# Nanobody design against Zooshikella carbon storage regulator

The site on the Zooshikella carbon storage regulator poses a problem of mixed chemistry. Its strands set aliphatic and aromatic side chains among polar and charged ones, so a binder has to cover greasy surface without leaving buried polar groups unpaired. The binder here is a 125-residue nanobody. All structures and outcomes are computed by modelling, not measured.

Target sequence: MLELIVGVNKSVVIGHDVVITYIGCKLINSRKSFTFHASKNGNFYDLFSVRYGERQALFGVTMFVVRKTKSDIVCWQNATGQISIGFDAPKNIEINREEIYTKKYGKKVA

Starting nanobody: DVQLVESGGGSVQAGGSLRLSCAASGKTFSIETMGWFRQAPGKEREGVAAGYVDFNHFYYADSVKGRFTVSLDNAENTVYLQMNSLKPEDTALYYCAAAKKDLKDPLRVSAMDYWGQGTQVTVSS

Modelled complex:
């Protein structure tokens, strides 16, 4: 399992062609709901939300938001801050923060 | 229902700037996606910049990235498009559009629920 710290409007690259961007969070039924946008090959693919304890399968990996012991993420329309995202992935699938991907391959994700 | 009114269009020399405004009125509490679209003569309408008003998060067409910026006035349900470094190929009728849902593709023309009348932008060489 891989765990990455991701701020609002920051992205994670899955493999070489999938970008997951953390959009923000809202309270839905008094529970925090974290919204993500997925693109593939530069095209919009999906907009989805997860809550703590929920697992999202996409592109051969499983993604979830990790609750930290003391962190209360403030969820409102101009939410800021960072979340911890966990990934369960096969060894053959790279997962990098977007800025690390760019450094590693000398180019931006397609 | 929702009405969208664009303003700020005009003529400008290449390299110049313009700022478009889109004022939303009516049942504006139902709008979750807003943005800008354009149609040049003889071409199909295309997405320019659009996104999620609740999250203040916007996407841009590749042809305008780095040159155009969307901003919101949350209190007024007004969306702005700042257009810098304008090129002749930016000449088009610019439309404001909105949708009642956060769309997975906010730049998709067919997904929009409401449209304005358009405002003309003309960029000369």
């Amino acid at each position: 399992m891989l765990e990455l710290i991701v701020g609002v409007n920051k992205s994670v690259v899955i493999g070489h062609d999938v970008v997951i961007t953390y959009i923000g969070c809202k309270l839905i039924n008094s529970r925090k709901s974290f919204t993500f946008h997925a693109s593939k090959n530069g095209n919009f693919y999906d907009l989805f939300s997860v809550r703590y304890g929920e697992r999202q399968a996409l592109f051969g990996v499983t993604m979830f938001v990790v609750r930290k012991t003391k962190s209360d993420i403030v969820c409102w329309q101009n939410a800021t801050g960072q979340i911890s995202i966990g990934f369960d992935a096969p060894k053959n699938i790279e997962i990098n923060r977007e800025e690390i991907y760019t450094k590693k391959y000398g180019k931006k994700v397609a | 229902d929702v009405q969208l009114v664009e303003s700020g269009g005009g003529s400008v020399q290449a390299g110049g700037s313009l700022r478009l405004s889109c004022a939303a009125s009516g049942k504006t509490f139902s709008i979750e996606t807003m943005g800008w679209f354009r149609q040049a003569p003889g071409k199909e309408r295309e997405g320019v910049a659009a996104g999620y008003v609740d999250f203040n998060h916007f996407y841009y067409a590749d042809s305008v990235k780095g040159r155009f910026t969307v901003s919101l006035d949350n209190a007024e349900n007004t969306v702005y498009l700042q257009m810098n470094s304008l090129k002749p190929e930016d000449t088009a009728l610019y439309y404001c559009a909105a949708a009642k849902k956060d769309l997975k593709d906010p730049l998709r023309v067919s997904a929009m629920d409401y449209w304005g009348q358009g405002t003309q932008v003309t960029v000369s060489s």

Numbering is sequential along each chain and follows no antibody scheme. At the start, the nanobody's CDR2 lies against target residues Asn9, Ile23 to Lys26, Thr35, His37, Phe44 and Leu47, while CDR3 meets His37, Phe44 and Asp46. Every swap is in the nanobody, and each mutant is built on and compared with the baseline, the best design so far.

Mutant 1. K104V, in CDR3, is computed to be favorable. Lys104 makes a backbone hydrogen bond to target His37 and lies against Asp46. Valine keeps both contacts and adds target Phe44 and Tyr45, while the binder's Tyr52 gains a hydrogen bond to His37. A compact nonpolar group probably suits these aromatic neighbors better than a flexible charged one. Val104 joins the baseline.

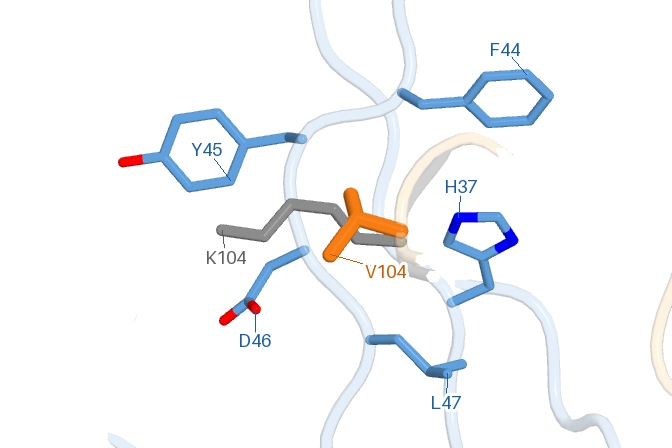
K104V beside target His37 and Phe44 to Leu47, with the old side chain gray, the new one orange and target residues blue. These views use one predicted model apiece and draw its polar contacts as dashes; a bond that most other predictions lack is treated as absent in the text.

Mutant 2. With D102L, also in CDR3, predicted affinity is higher. Both residues rest against target Leu47, so the likely difference is chemical: a carboxylate is costly to strip of water, whereas leucine offers a matching hydrocarbon surface. The swap is kept.

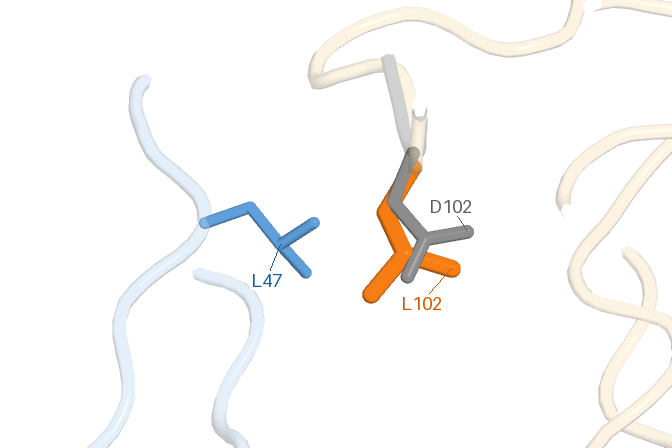
D102L next to target Leu47.

Mutant 3. V104P underperforms in silico by a wide margin. Proline retains the backbone hydrogen bond to target His37 and the contact with Asp46, but loses Phe44 and Tyr45. The bond from the binder's Tyr52 to His37 also disappears. The ring may constrain the loop in a way that prevents valine's fuller packing. Val104 stays.

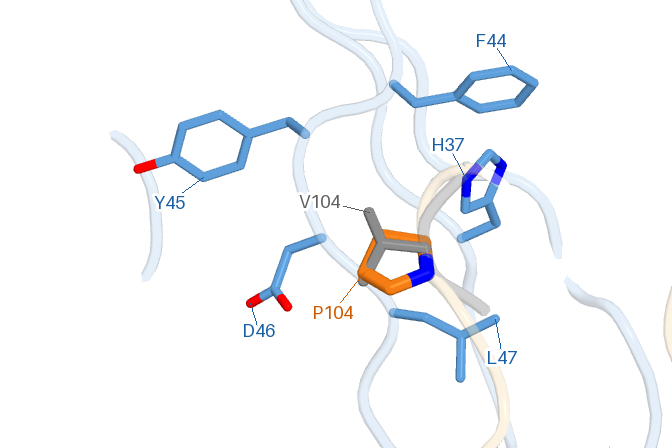
V104P with target His37, Phe44, Tyr45, Asp46 and Leu47.

Mutant 4. Y59H, in CDR2, is computed to be unfavorable. Histidine still sits against target His37 and Phe44 but lacks the tyrosine's hydrogen bond to His37, perhaps because it is shorter. Elsewhere, the binder's Tyr52 loses its own bond to His37, and His57 no longer packs against target Asn9. The baseline is unchanged.

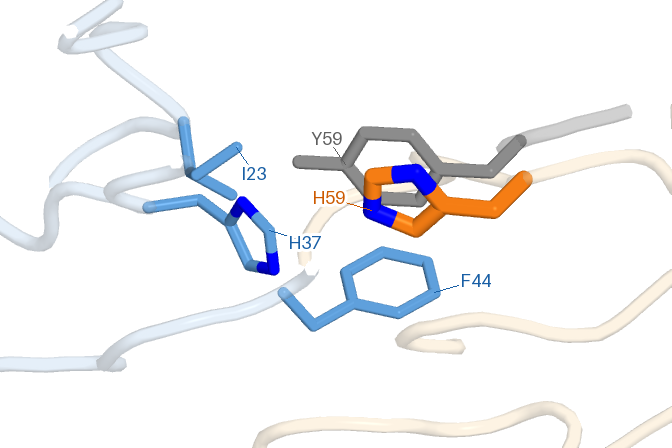
Y59H near target Ile23, His37 and Phe44.

Mutant 5. Combining Y59L, L102F and P106K gives much lower predicted affinity. The model cannot place this nanobody reliably, so its contacts are unknown. The swaps remove a hydrogen-bonding ring at target His37, add bulk beside Leu47 and put a charge where proline meets Phe44. Any could contribute, and none is kept.

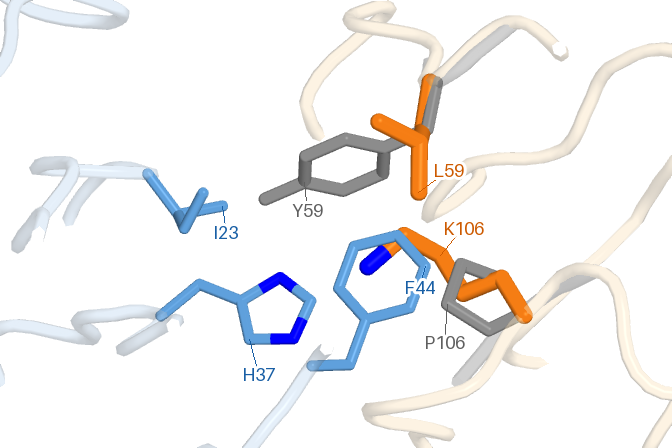
Y59L and P106K laid onto the baseline pose, with target Ile23, His37 and Phe44.

Mutant 6. D105N, in CDR3, leaves predicted affinity about the same. Asparagine lies against target Phe44 just as aspartate does, suggesting that this contact depends little on charge. The baseline retains Asp105.

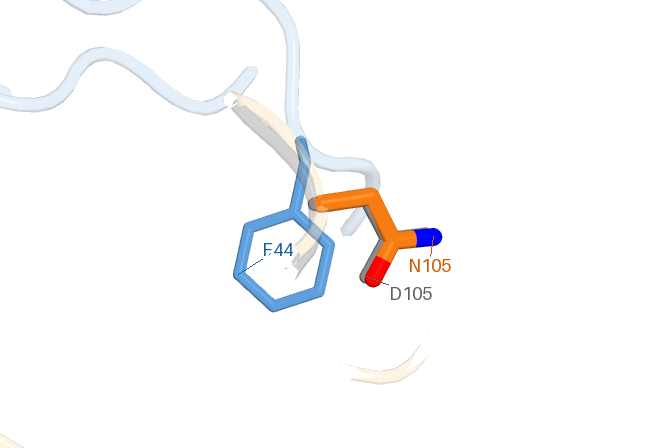
D105N beside target Phe44.

Mutant 7. F55Q, in CDR2, is computed to be strongly unfavorable. Phe55 spreads across target Ile23, Gly24, Cys25, Lys26 and Thr35, and with glutamine no dependable pose emerges. Glycine has no side chain, so it plausibly leaves a flat patch that a ring covers better than a flexible polar chain. Phe55 remains.

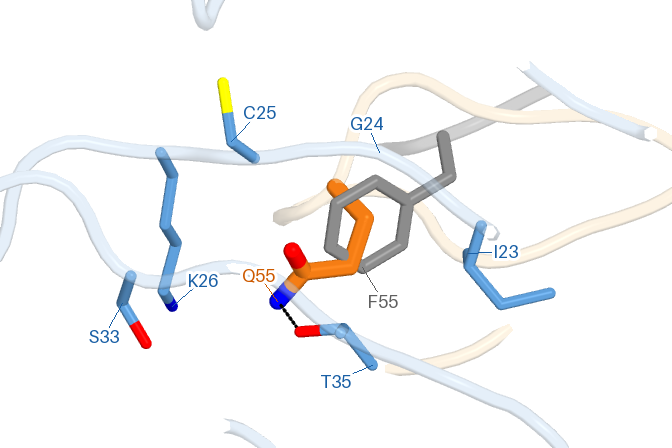
F55Q with target Ile23 to Lys26, Ser33 and Thr35.

Mutant 8. Together, Y52F, D54Y and D105N outperform the baseline in silico. In CDR2, Phe52 gives up the hydrogen bond to target His37 but packs against it and Ile23, while keeping Leu47. Tyr54 forgoes aspartate's salt bridge to target Lys26, yet still lies along that residue, reaches loop residues Trp76 and Gln77, and hydrogen-bonds to the Gln77 backbone. Asn105 stays on Phe44, and the binder's Pro106 gains contact with His37. Since D105N alone made little difference, the wider packing in CDR2 is the likely source, though its two swaps cannot be separated. All three enter the baseline.

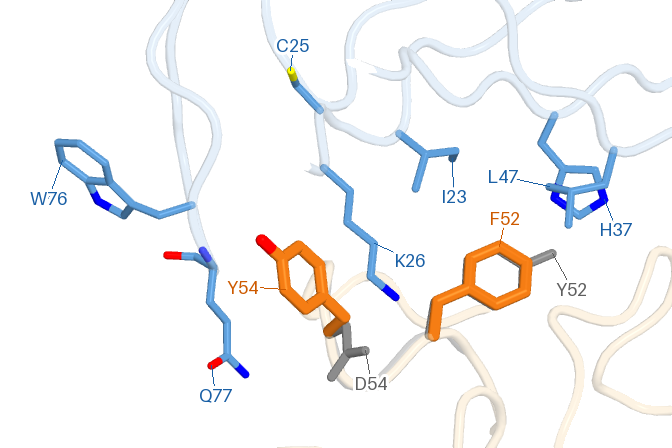
D54Y and Y52F among target Ile23, Cys25, Lys26, His37, Leu47, Trp76 and Gln77.

Mutant 9. For F55L, predicted affinity is far lower. Leucine touches target Ile23 and Thr35 but misses Gly24, Cys25 and Lys26. The neighboring binder residue Tyr54 also loses Lys26 and Gln77, including its hydrogen bond. Taken with the glutamine result, this suggests that position 55 needs a broad, flat face as well as hydrophobicity. The swap is dropped.

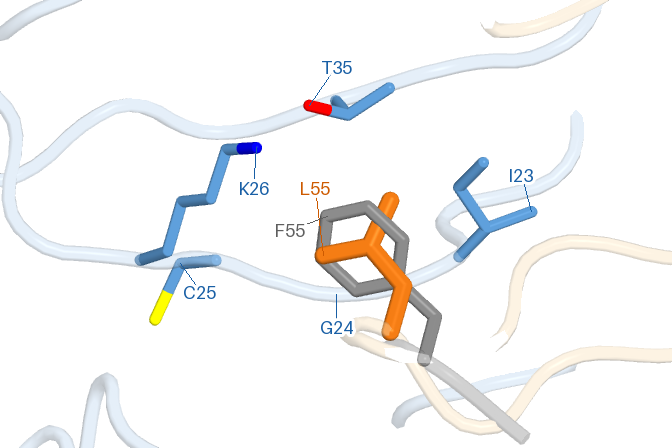
F55L against target Ile23 to Lys26 and Thr35.

Mutant 10. The CDR3 set V104Y, P106A and L107Y underperforms badly in silico. Tyr104 meets target His37 and Phe44 but loses the backbone hydrogen bond, along with Tyr45 and Asp46. Ala106 holds none of proline's contacts, and Tyr107 finds no stable partner where leucine only grazed Phe44. In CDR2, Phe52 loses His37, Tyr59 loses its bond to it, and His57 stops packing against Asn9. The interface appears to shift, with no single swap identifiable as the cause. The baseline stands.

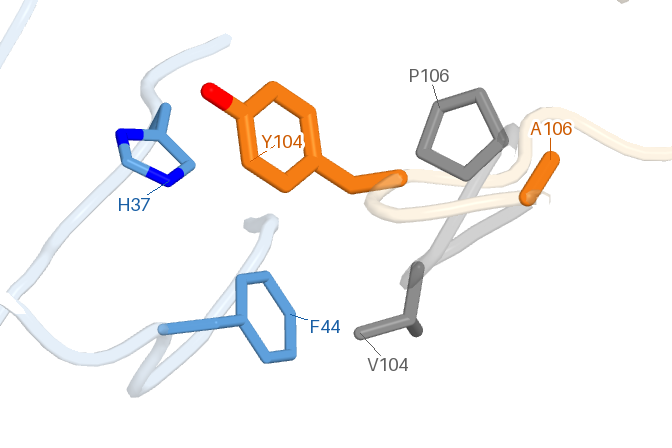
V104Y and P106A near target His37 and Phe44, with the old binder laid onto the new pose.

Mutant 11. Y54K with Y59W and L107F is computed to be highly unfavorable, and the binding mode becomes uncertain. Lysine might repel target Lys26, and tryptophan brings more bulk to His37 without tyrosine's hydroxyl. Leu107 has little contact to lose, though phenylalanine could still disturb the loop. These explanations remain conjecture, and the set is discarded.

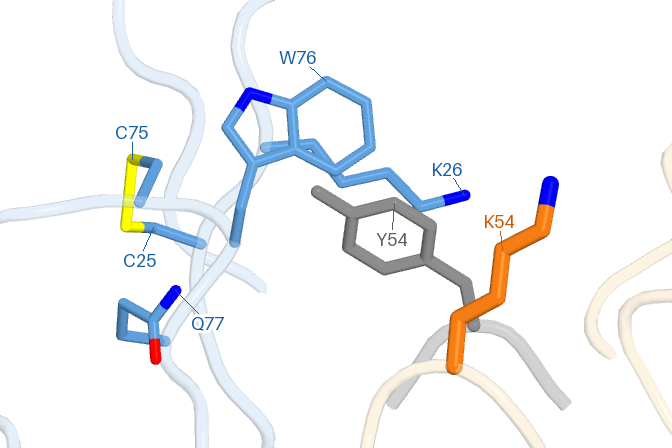
Y54K with target Cys25, Lys26, Cys75, Trp76 and Gln77.

Mutant 12. Predicted affinity falls steeply with F52R, F55L and H57W, all in CDR2. No trustworthy pose is obtained. F55L is already very costly alone, so the other swaps cannot be judged. Arginine brings a charge to target Ile23 and Leu47, and tryptophan replaces a histidine that hydrogen-bonds to Asn9. None carries forward.

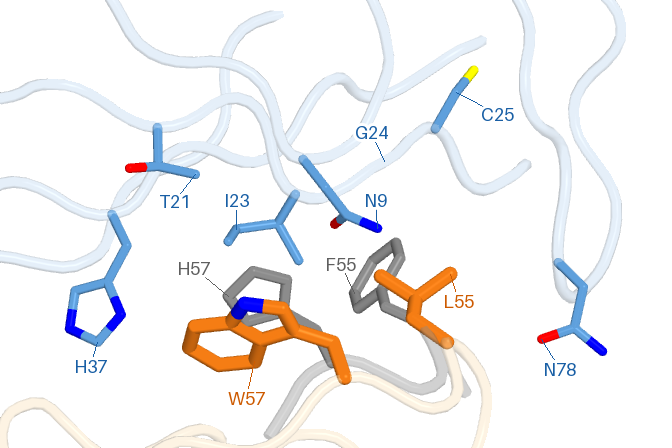
H57W and F55L laid onto the baseline pose, around target Asn9, Ile23, Gly24, Cys25 and His37.

Mutant 13. The combination F52I, Y54S and P106G greatly underperforms in silico, again without a reliable placement. Each swap shrinks a side chain that packs against the target, and glycine also makes CDR3 more flexible. Lost surface coverage is a plausible cause, but the individual shares are unknown. The baseline holds.

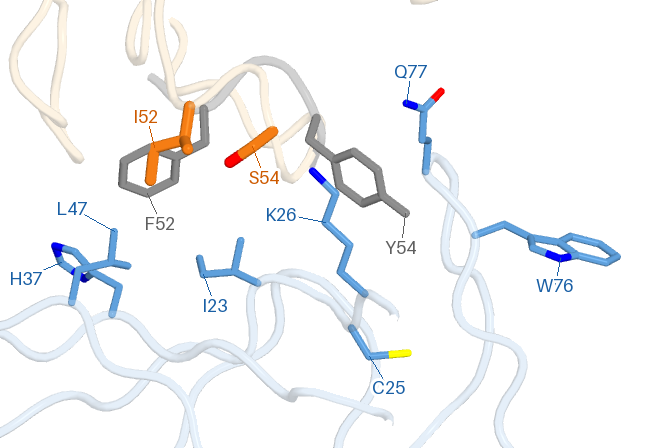
Y54S and F52I with target Ile23, Lys26, His37, Leu47, Trp76 and Gln77.

Mutant 14. Y59T is computed to be very unfavorable. Threonine makes no lasting contact with the target. The binder's Phe52 and Pro106 also lose His37, and His57 loses its packing against Asn9. Threonine has a hydroxyl but is apparently too short to use it here. Histidine, which keeps the ring contacts, costs less against its own baseline, so both ring and reach seem to matter. Tyr59 stays.

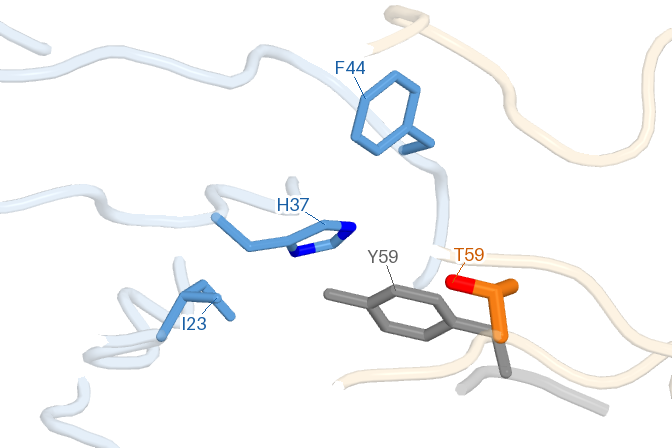
Y59T near target Ile23, His37 and Phe44.

Mutant 15. Y54Q has lower predicted affinity. Glutamine hydrogen-bonds to target Lys26 but gives up tyrosine's packing on Lys26, Trp76 and Gln77, as well as the bond to the Gln77 backbone. One polar link evidently does not replace a ring that bridges strand and loop. Tyr54 is retained.

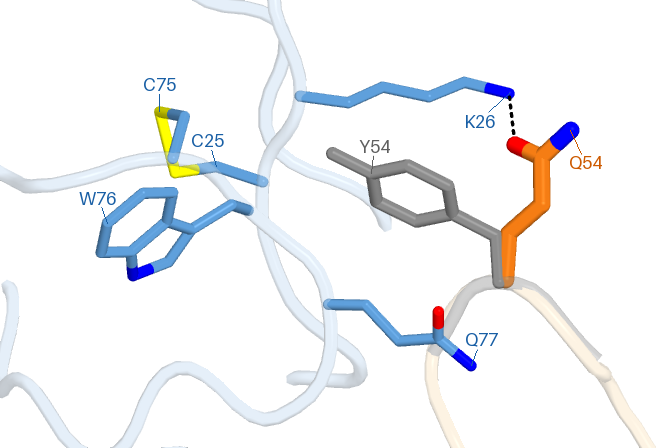
Y54Q beside target Cys25, Lys26, Cys75, Trp76 and Gln77.

Mutant 16. V53I, in CDR2, is computed to be roughly neutral. Both side chains merely brush target Gln77, so the extra carbon seems to find nothing to cover. Val53 remains.

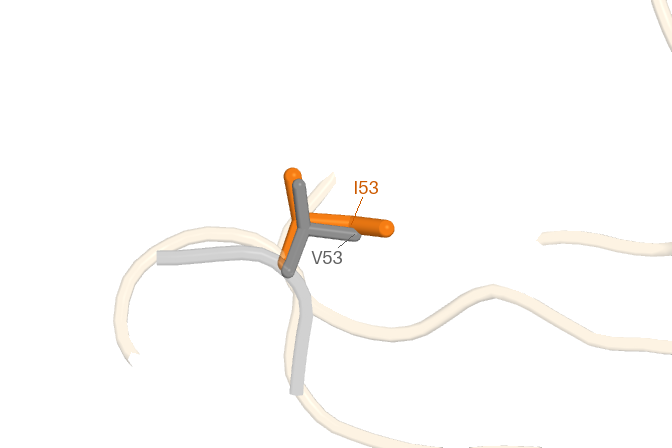
V53I, with no target residue close enough to be drawn.

The best design overall is mutant 8, which carries Y52F, D54Y, D102L, K104V and D105N. Its predicted affinity is far higher than that of the starting nanobody, and its interface is modelled with confidence. In this model, target Lys26 forms a salt bridge with the unswapped Glu32 of CDR1.

Final nanobody: DVQLVESGGGSVQAGGSLRLSCAASGKTFSIETMGWFRQAPGKEREGVAAGFVYFNHFYYADSVKGRFTVSLDNAENTVYLQMNSLKPEDTALYYCAAAKKLLVNPLRVSAMDYWGQGTQVTVSS

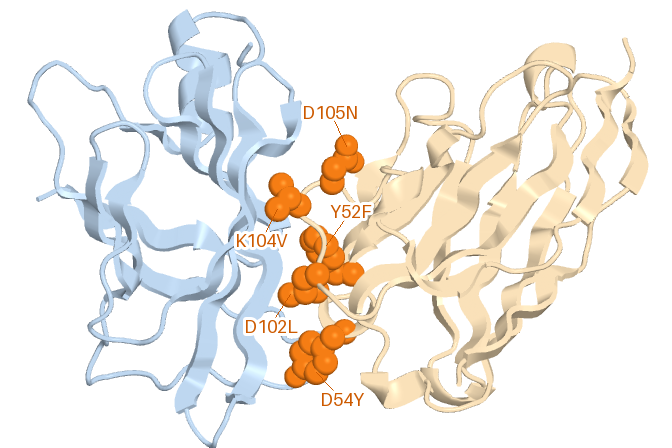
The whole final complex, with the target pale blue, the binder pale orange and side chains that differ from the start as orange spheres.

For this target, the predictions favor an aromatic CDR2. Phe55 supplies a flat ring over target Ile23 to Lys26, and Tyr59 a ring with a far-reaching hydroxyl at His37 and Phe44. Tyr54 spans Lys26 and the Trp76–Gln77 loop. Phe52 against Ile23, His37 and Leu47, and His57 at Asn9, complete the surface, though neither is tested alone.

In CDR3, the predictions favor aliphatic side chains in place of two charged ones: Leu102 at target Leu47, and Val104 along Phe44 to Asp46, with its backbone bonded to His37. Pro106 packs on His37 and Phe44, but is only ever swapped in combination. Positions 53 and 105 tolerate the conservative swaps tried. The changes predicted to weaken binding, and so to avoid, are smaller side chains at 55 or 59, glutamine for Tyr54, and proline at 104.